# Mutations in a minibinder against a Rhodospirillaceae amino acid-binding protein

Target, an amino acid-binding protein from a Rhodospirillaceae bacterium: MPVDVRIAISCADRSGLLATITGRLFDLGADLGDTTFAVIGTSAEFTSMVSLPDTISAEFTKSELSKLDKTKITNISVEPYNLRSTHVEKKHITHQIELHGADRPGLIARLAEVFAEFGANILRMDSEHIVEEYKVNYVIRFEVWIPNTRAKSCLSAADNVASSLGLICKTIAL

Starting minibinder: QRYVFSFSGKYVEAVYELAKEAEKRPDGLVTLEEVEAVLSRSKKIKKSPDAKSFAEGFLLFLKLKNQ

A model of the two together, with the target as the first chain:
Amino acid sequence: MPVDVRIAISCADRSGLLATITGRLFDLGADLGDTTFAVIGTSAEFTSMVSLPDTISAEFTKSELSKLDKTKITNISVEPYNLRSTHVEKKHITHQIELHGADRPGLIARLAEVFAEFGANILRMDSEHIVEEYKVNYVIRFEVWIPNTRAKSCLSAADNVASSLGLICKTIAL
Amino acid sequence: QRYVFSFSGKYVEAVYELAKEAEKRPDGLVTLEEVEAVLSRSKKIKKSPDAKSFAEGFLLFLKLKNQ
Repeated sequence: MPVDVRIAISCADRSGLLATITGRLFDLGADLGDTTFAVIGTSAEFTSMVSLPDTISAEFTKSELSKLDKTKITNISVEPYNLRSTHVEKKHITHQIELHGADRPGLIARLAEVFAEFGANILRMDSEHIVEEYKVNYVIRFEVWIPNTRAKSCLSAADNVASSLGLICKTIAL
Repeated sequence: QRYVFSFSGKYVEAVYELAKEAEKRPDGLVTLEEVEAVLSRSKKIKKSPDAKSFAEGFLLFLKLKNQ
């Protein structure tokens, strides 16, 4: 019976890290779902929702991943995860919120304060730089649960924060 | 500086193949045409509404990582 796990790896960033991690997981026969690779300073974090073949365990997978770079890895987590049950047990995504423009220090913290004020939960966040003609713009995407009765006010407050920083805020109700 | 690259599971094989190829390159980059060629091998990805956004995001990720 396949085992669904959440894999999280923290390590020093280096060339080829993403390819090395994903390649080893493919060699083990793992089926990788949604994946995030993040660099913060000199550290890298890899997170993926993975289905392991029934021939290997979470413990074996963790052991194999620890061999990739024993001196640079600071943490490995391979924990059983029921994607259907965990997703159902947590609040679902009600809105996608995208902010676009120049990178503004502290933007994420300011938006987190807005979401907290209205009882909303950030379920996923990612950011990227997008090249548009002759410049690079910063894009932040939030996938949030917002209580239905407070959604309009929450989204208005988020838009006000974005406008005060010269950013464009786009929202999509799901 | 920080950056995050998130992608759907349907792109994971493409990411592995493209990242492995980029690693062989002196500049650590691949071209848009190379990304599109890898994506075109999958009818599922080829018809996906987010495939263009994925390709642009992946190229920017490589550019930022190799600065």

All structures and outcomes here came from computational prediction, and none was measured by experiment.

## Y3E

Y3E was predicted to be tolerated. It replaced an aromatic ring in the binder's first strand with an acidic group. Neither the starting design nor the variant could be placed reliably on the target, so there were no contacts to interpret. The starting design remained the current lead.

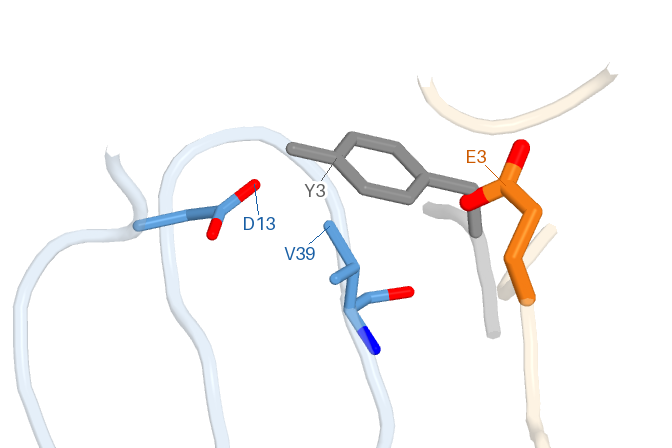
Y3E near target Asp13 and Val39, with the old side chain gray, the new one orange and target residues blue. Here and below, any dashes link polar atoms that lie close in one sampled model; the text counts only contacts that most of the models share.

## V12A

With V12A, the modelled interaction got much stronger, and this variant became the current lead. The binder now took up a well-defined position, with Ala12 of its first helix resting against target Phe26 and Leu32. Valine branches close to the backbone, so trimming it to a methyl group probably let the helix settle onto this hydrophobic patch.

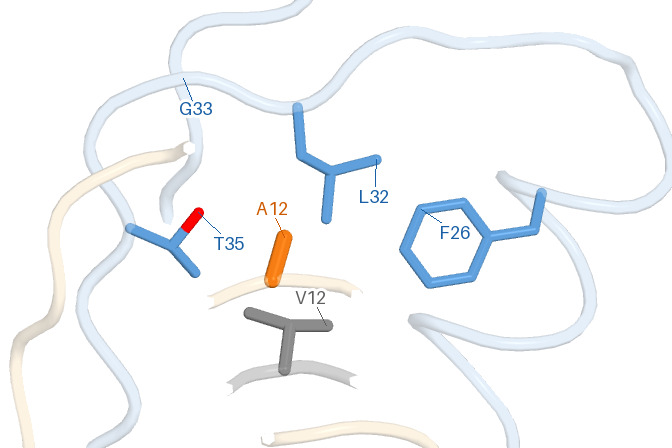
V12A beside target Phe26, Leu32, Gly33 and Thr35.

## S8P

S8P left predicted binding essentially unchanged and was not kept. In the loop before the binder's first helix, serine and proline alike only grazed target Gly33 and Asp34. The binder shifted, losing the contacts of its Val4 with target Arg124 and its Glu13 with target Phe26, at no evident net cost.

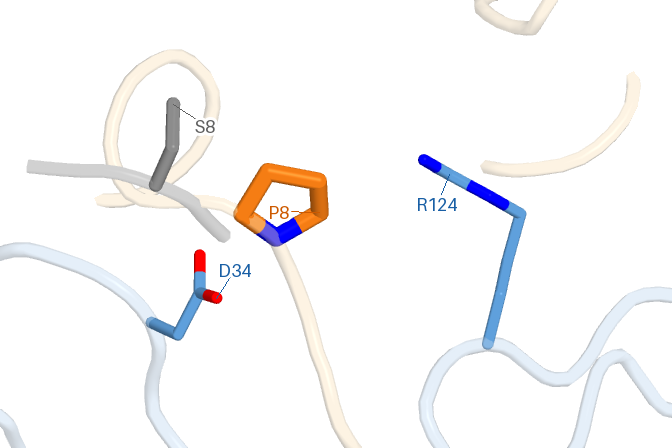
S8P with target Asp34 and Arg124.

## F5H/G9A

F5H/G9A was predicted to be severely damaging and was discarded. In the current lead, binder Phe5 hydrogen-bonded to target Phe37, backbone to backbone, while binder Gly9 lay lightly against target Leu32, Gly33 and Asp34. The variant had no reliable placement. Histidine's polarity might have unsettled the strand, or the added methyl might have crowded the start of the helix, but the effects could not be separated.

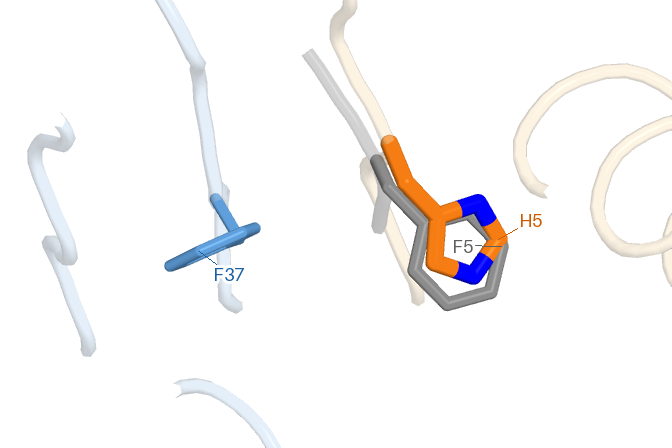
F5H beside target Phe37.

## F5M/K20F

The modelled interaction got weaker with F5M/K20F, and the pair was dropped. Binder Met5 retained the backbone bond to target Phe37, and position 20 of the first helix only brushed target Ala19, whether lysine or phenylalanine. The binder moved, and its Val4 left target Arg124. That contact had also disappeared harmlessly with S8P, so the contacts did not explain the decline, and neither mutation could be singled out.

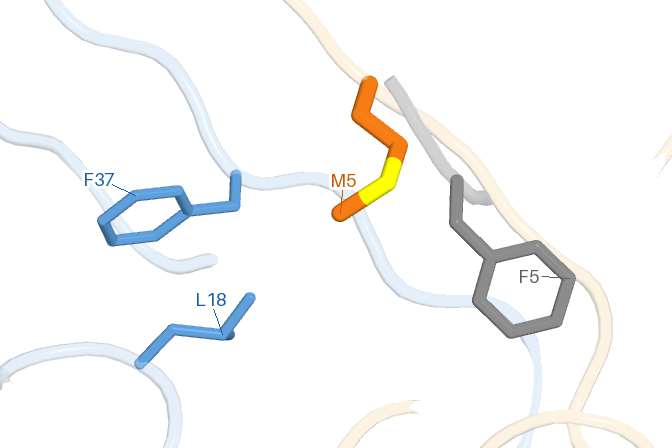
F5M with target Leu18 and Phe37.

## A19K

A19K was predicted to impair binding greatly and was not retained. Ala19 in the binder's first helix had nestled against Leu18 and Ala19 of the target. With lysine there, the complex no longer had a dependable arrangement. A long, charged side chain probably could not fit this close, nonpolar contact.

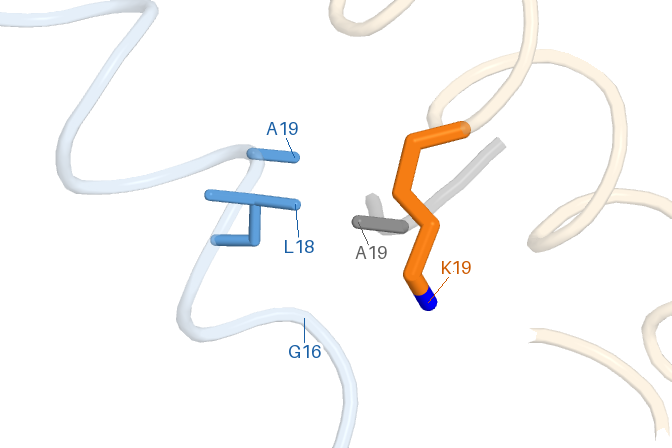
A19K facing target Gly16, Leu18 and Ala19.

## Y16H

Y16H was predicted to be advantageous and joined V12A in the current lead. Tyr16, in the binder's first helix, had lain across target Ala19, Thr22, Gly23 and Phe26. Histidine preserved the packing on Thr22, Gly23 and Phe26 while adding hydrogen bonds to Thr22 and the backbone of Ala19 and Gly23.

The smaller ring, with its polar nitrogens, seemed better matched to this stretch of target helix, where small residues leave the backbone accessible. The gain came even though binder Val4 lost target Arg124 and binder Lys65 lost a salt bridge to target Asp13.

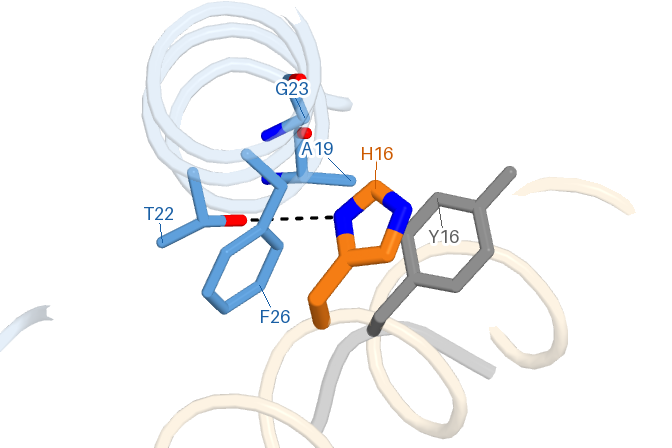
Y16H against target Ala19, Thr22, Gly23 and Phe26.

## K65I

K65I was predicted to improve binding and was carried forward. Lys65, in the binder's fourth helix, had made only glancing contact with target Asp13 and Arg14. Isoleucine packed against Arg14 and Val39 and hydrogen-bonded to Arg14 through its backbone. A hydrophobic side chain plausibly suited the valine and the arginine's aliphatic stem, and it removed a positive charge from beside Arg14.

The binder also repositioned. Its Ala19 gained packing with target Leu18, while its Phe61 lost it. Binder Gln1 gave up a backbone bond to target Gly41, and binder Tyr3 stopped packing against target Val39.

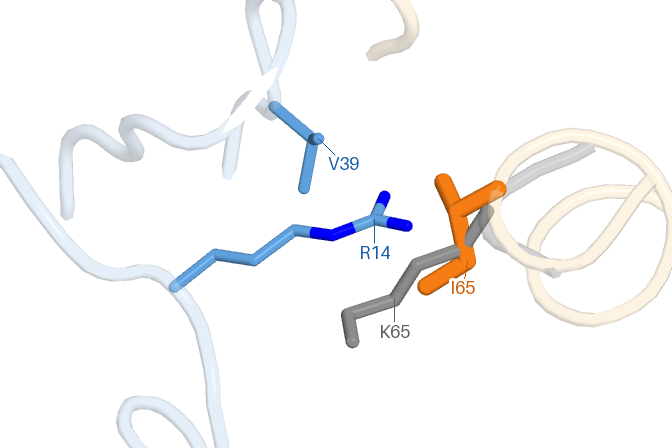
K65I near target Arg14 and Val39, with the old binder superimposed on the new pose.

## S6L

S6L made no appreciable difference to predicted binding, so serine stayed. Ser6 in the binder's strand had hydrogen-bonded to target Thr36, whereas leucine, lacking a hydroxyl, merely skimmed Thr35 and Thr36. As the binder shifted, its Asn66 formed a hydrogen bond to target Arg14, which may have offset the loss.

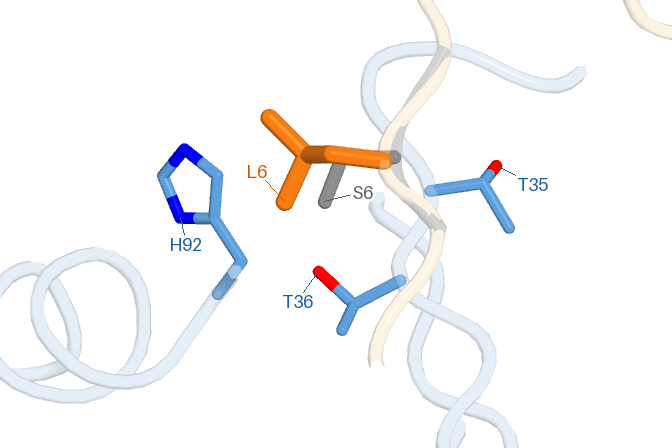
S6L near target Thr35, Thr36 and His92, with the old binder overlaid on the new pose.

## V4I

V4I was predicted to be tolerated, leaving the current lead in place. Both residues packed against target Ala38 from the binder's strand. Both are branched, hydrophobic and well suited to strands, and the extra carbon brought no apparent benefit.

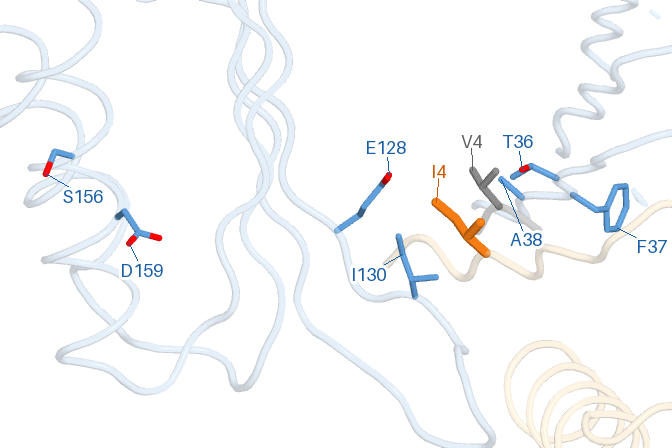
V4I with target Ala38 and neighbors including Thr36 and Phe37.

## F5R

With F5R, the modelled interaction got far weaker, and phenylalanine was retained. Binder Phe5 had made the backbone bond to target Phe37, but arginine held no lasting contact with the target. The binder was displaced, separating its Val4 from target Ala38 and ending the packing of its His16 on target Gly23.

Arginine has the same backbone groups, so the side chain presumably mattered by holding the strand in position. This fitted the declines in the variants containing His5 and Met5, although each of those carried a second mutation.

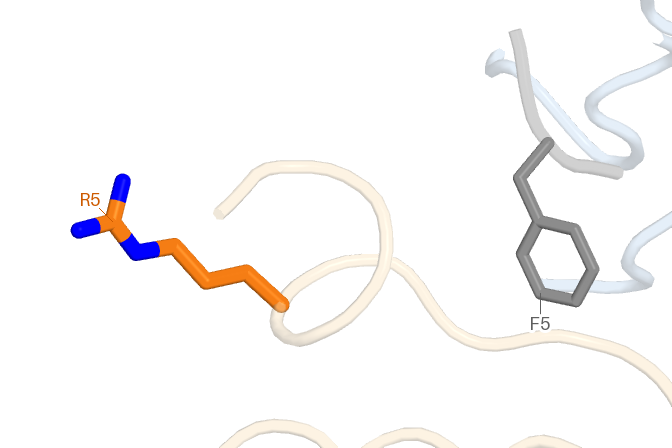
F5R with the old binder overlaid on the new pose and no target residue close enough to be drawn.

## L60D

Predicted binding was about the same with L60D, which was not adopted. Leu60 in the binder's fourth helix had no persistent target partner, and aspartate only just reached target Val136. The position appeared peripheral enough to accept a charge.

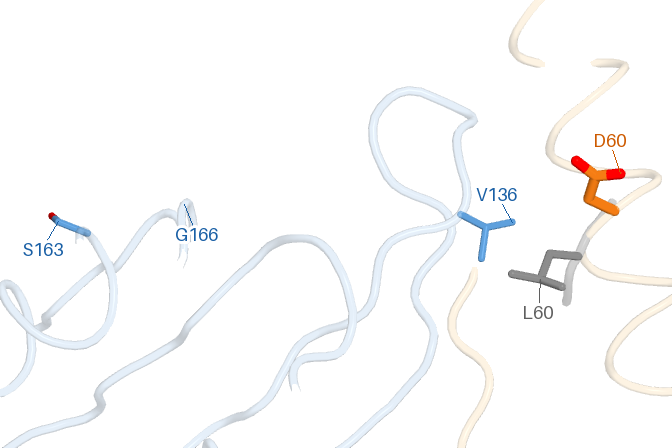
L60D near target Val136, Ser163 and Gly166.

## S8A

S8A was predicted to be neutral, and the current lead stood. Like serine, alanine in this binder loop sat at the fringe of target Gly33 and Asp34, suggesting that the hydroxyl contributed little. Binder Leu60 picked up contacts with target Val131 and Tyr134 without a net gain.

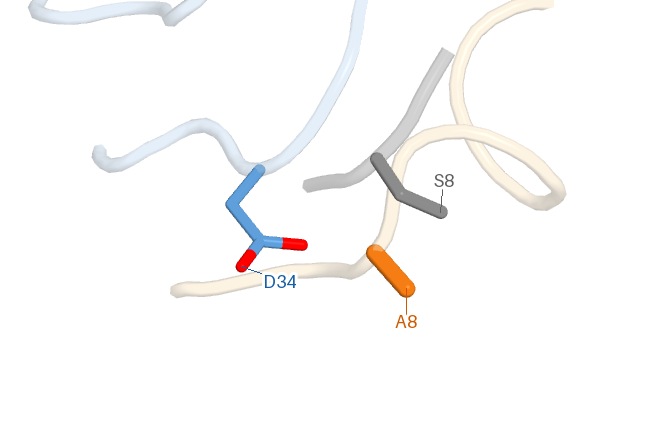
S8A beside target Asp34.

## R2K

R2K was predicted to be tolerated but was not kept. Near the start of the binder's strand, lysine packed against target Ile40 as arginine had, consistent with both offering a long aliphatic stem and a positive tip. The binder shifted, and its Val4 lost contact with target Ala38 without a clear penalty.

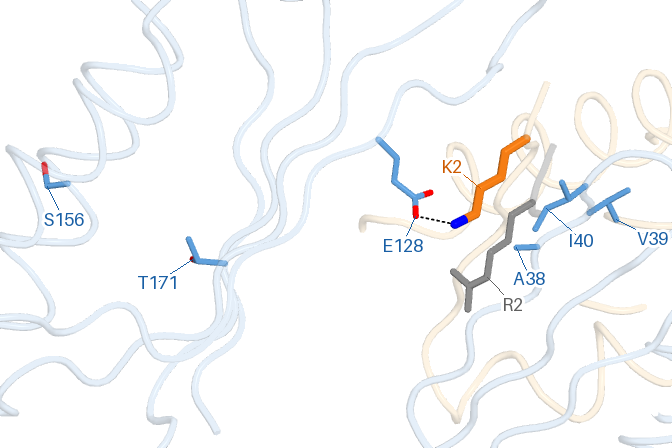
R2K with target Ile40 and neighbors including Ala38 and Val39.

## S8P/E13K

The modelled interaction got stronger with S8P/E13K, and both mutations entered the current lead. Binder Pro8 still only grazed target Gly33 and Asp34, and Lys13 in the binder's first helix packed on target Phe26 as glutamate had. These contacts did not explain the gain.

Lysine can interact favorably with an aromatic ring, and proline can stiffen a loop. The earlier neutral result for S8P hinted at a role for Lys13, but that came from a different lead, and E13K was never tried alone.

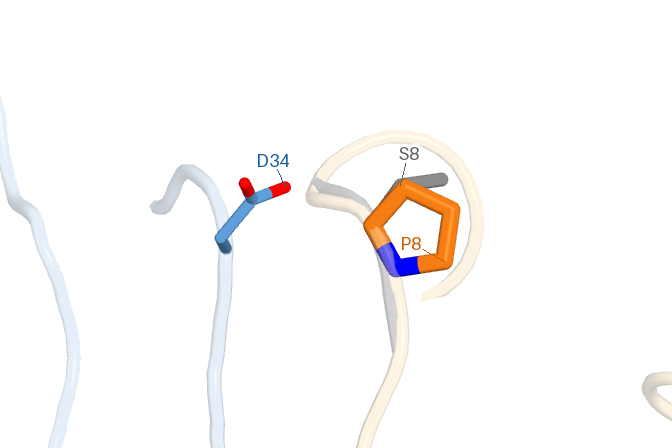
S8P beside target Asp34.

## A12M

A12M was predicted to be damaging, so alanine remained. Binder Ala12 had packed against target Phe26 and Leu32, whereas methionine contacted Leu32 and Thr35, and the binder shifted. Its Ser6 lost the hydrogen bond to target Thr36, its Gly9 lost the backbone bond to target Gly33, and its His16 stopped packing on target Gly23.

New hydrogen bonds from the backbones of binder Gly9 and Gln67 to target Asp34 and Arg14, respectively, did not compensate, nor did binder Phe61 packing on target Leu18. With valine and methionine both faring worse than alanine, the site appeared to have little spare room.

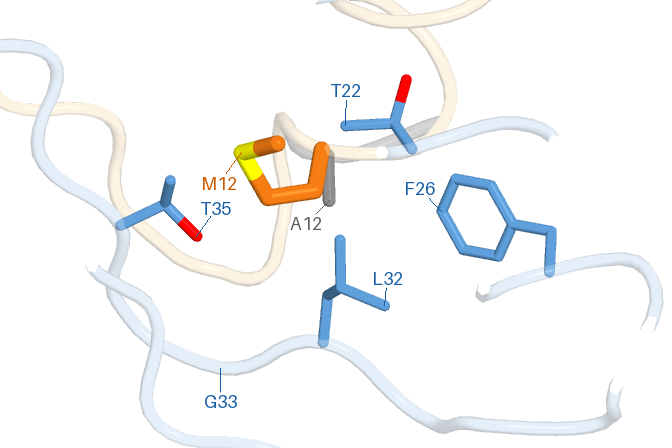
A12M near target Phe26, Leu32, Gly33 and Thr35, with the old binder superimposed on the new pose.

## What the target wants from a binder

The best design carried S8P/V12A/E13K/Y16H/K65I. It had a confidently modelled interface and was predicted to bind far better than the starting design.

Final sequence: QRYVFSFPGKYAKAVHELAKEAEKRPDGLVTLEEVEAVLSRSKKIKKSPDAKSFAEGFLLFLKLINQ

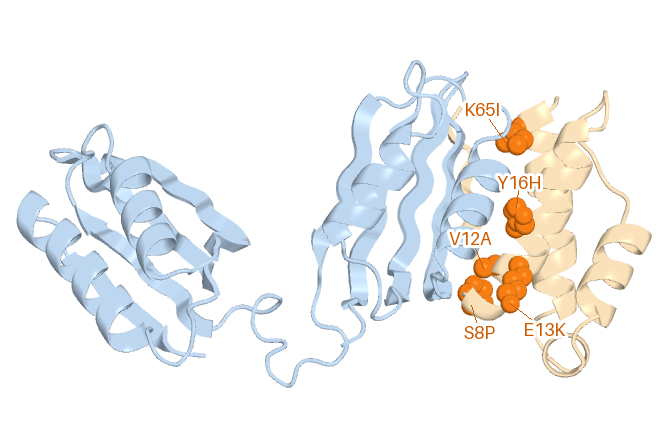
The final complex, with the target pale blue, the binder pale orange and the side chains that differ from the start as orange spheres.

The predictions favored a binder strand paired along the target's strand, with the backbones of binder Tyr3, Phe5 and Phe7 bonding to target Val39, Phe37 and Thr35, and binder Gly9 continuing the pattern at target Gly33. Phenylalanine was preferred at position 5. Binder Arg2 added packing on target Ile40 and a salt bridge to target Glu45.

In the binder's first helix, the models favored small side chains at 12, against target Phe26 and Leu32, and at 19, against target Leu18 and Ala19. They preferred histidine at 16, where it both packed and hydrogen-bonded around target Thr22. Lys13, on target Phe26, was favored in combination with Pro8. In the fourth helix, hydrophobic Ile65 suited target Arg14 and Val39, while binder Phe61 covered target Phe37.

Binder positions 2, 4, 6, 8 and 60 accepted the single mutations tried. The predictions argued against extra bulk at 12 and against long, charged side chains at 5 or 19.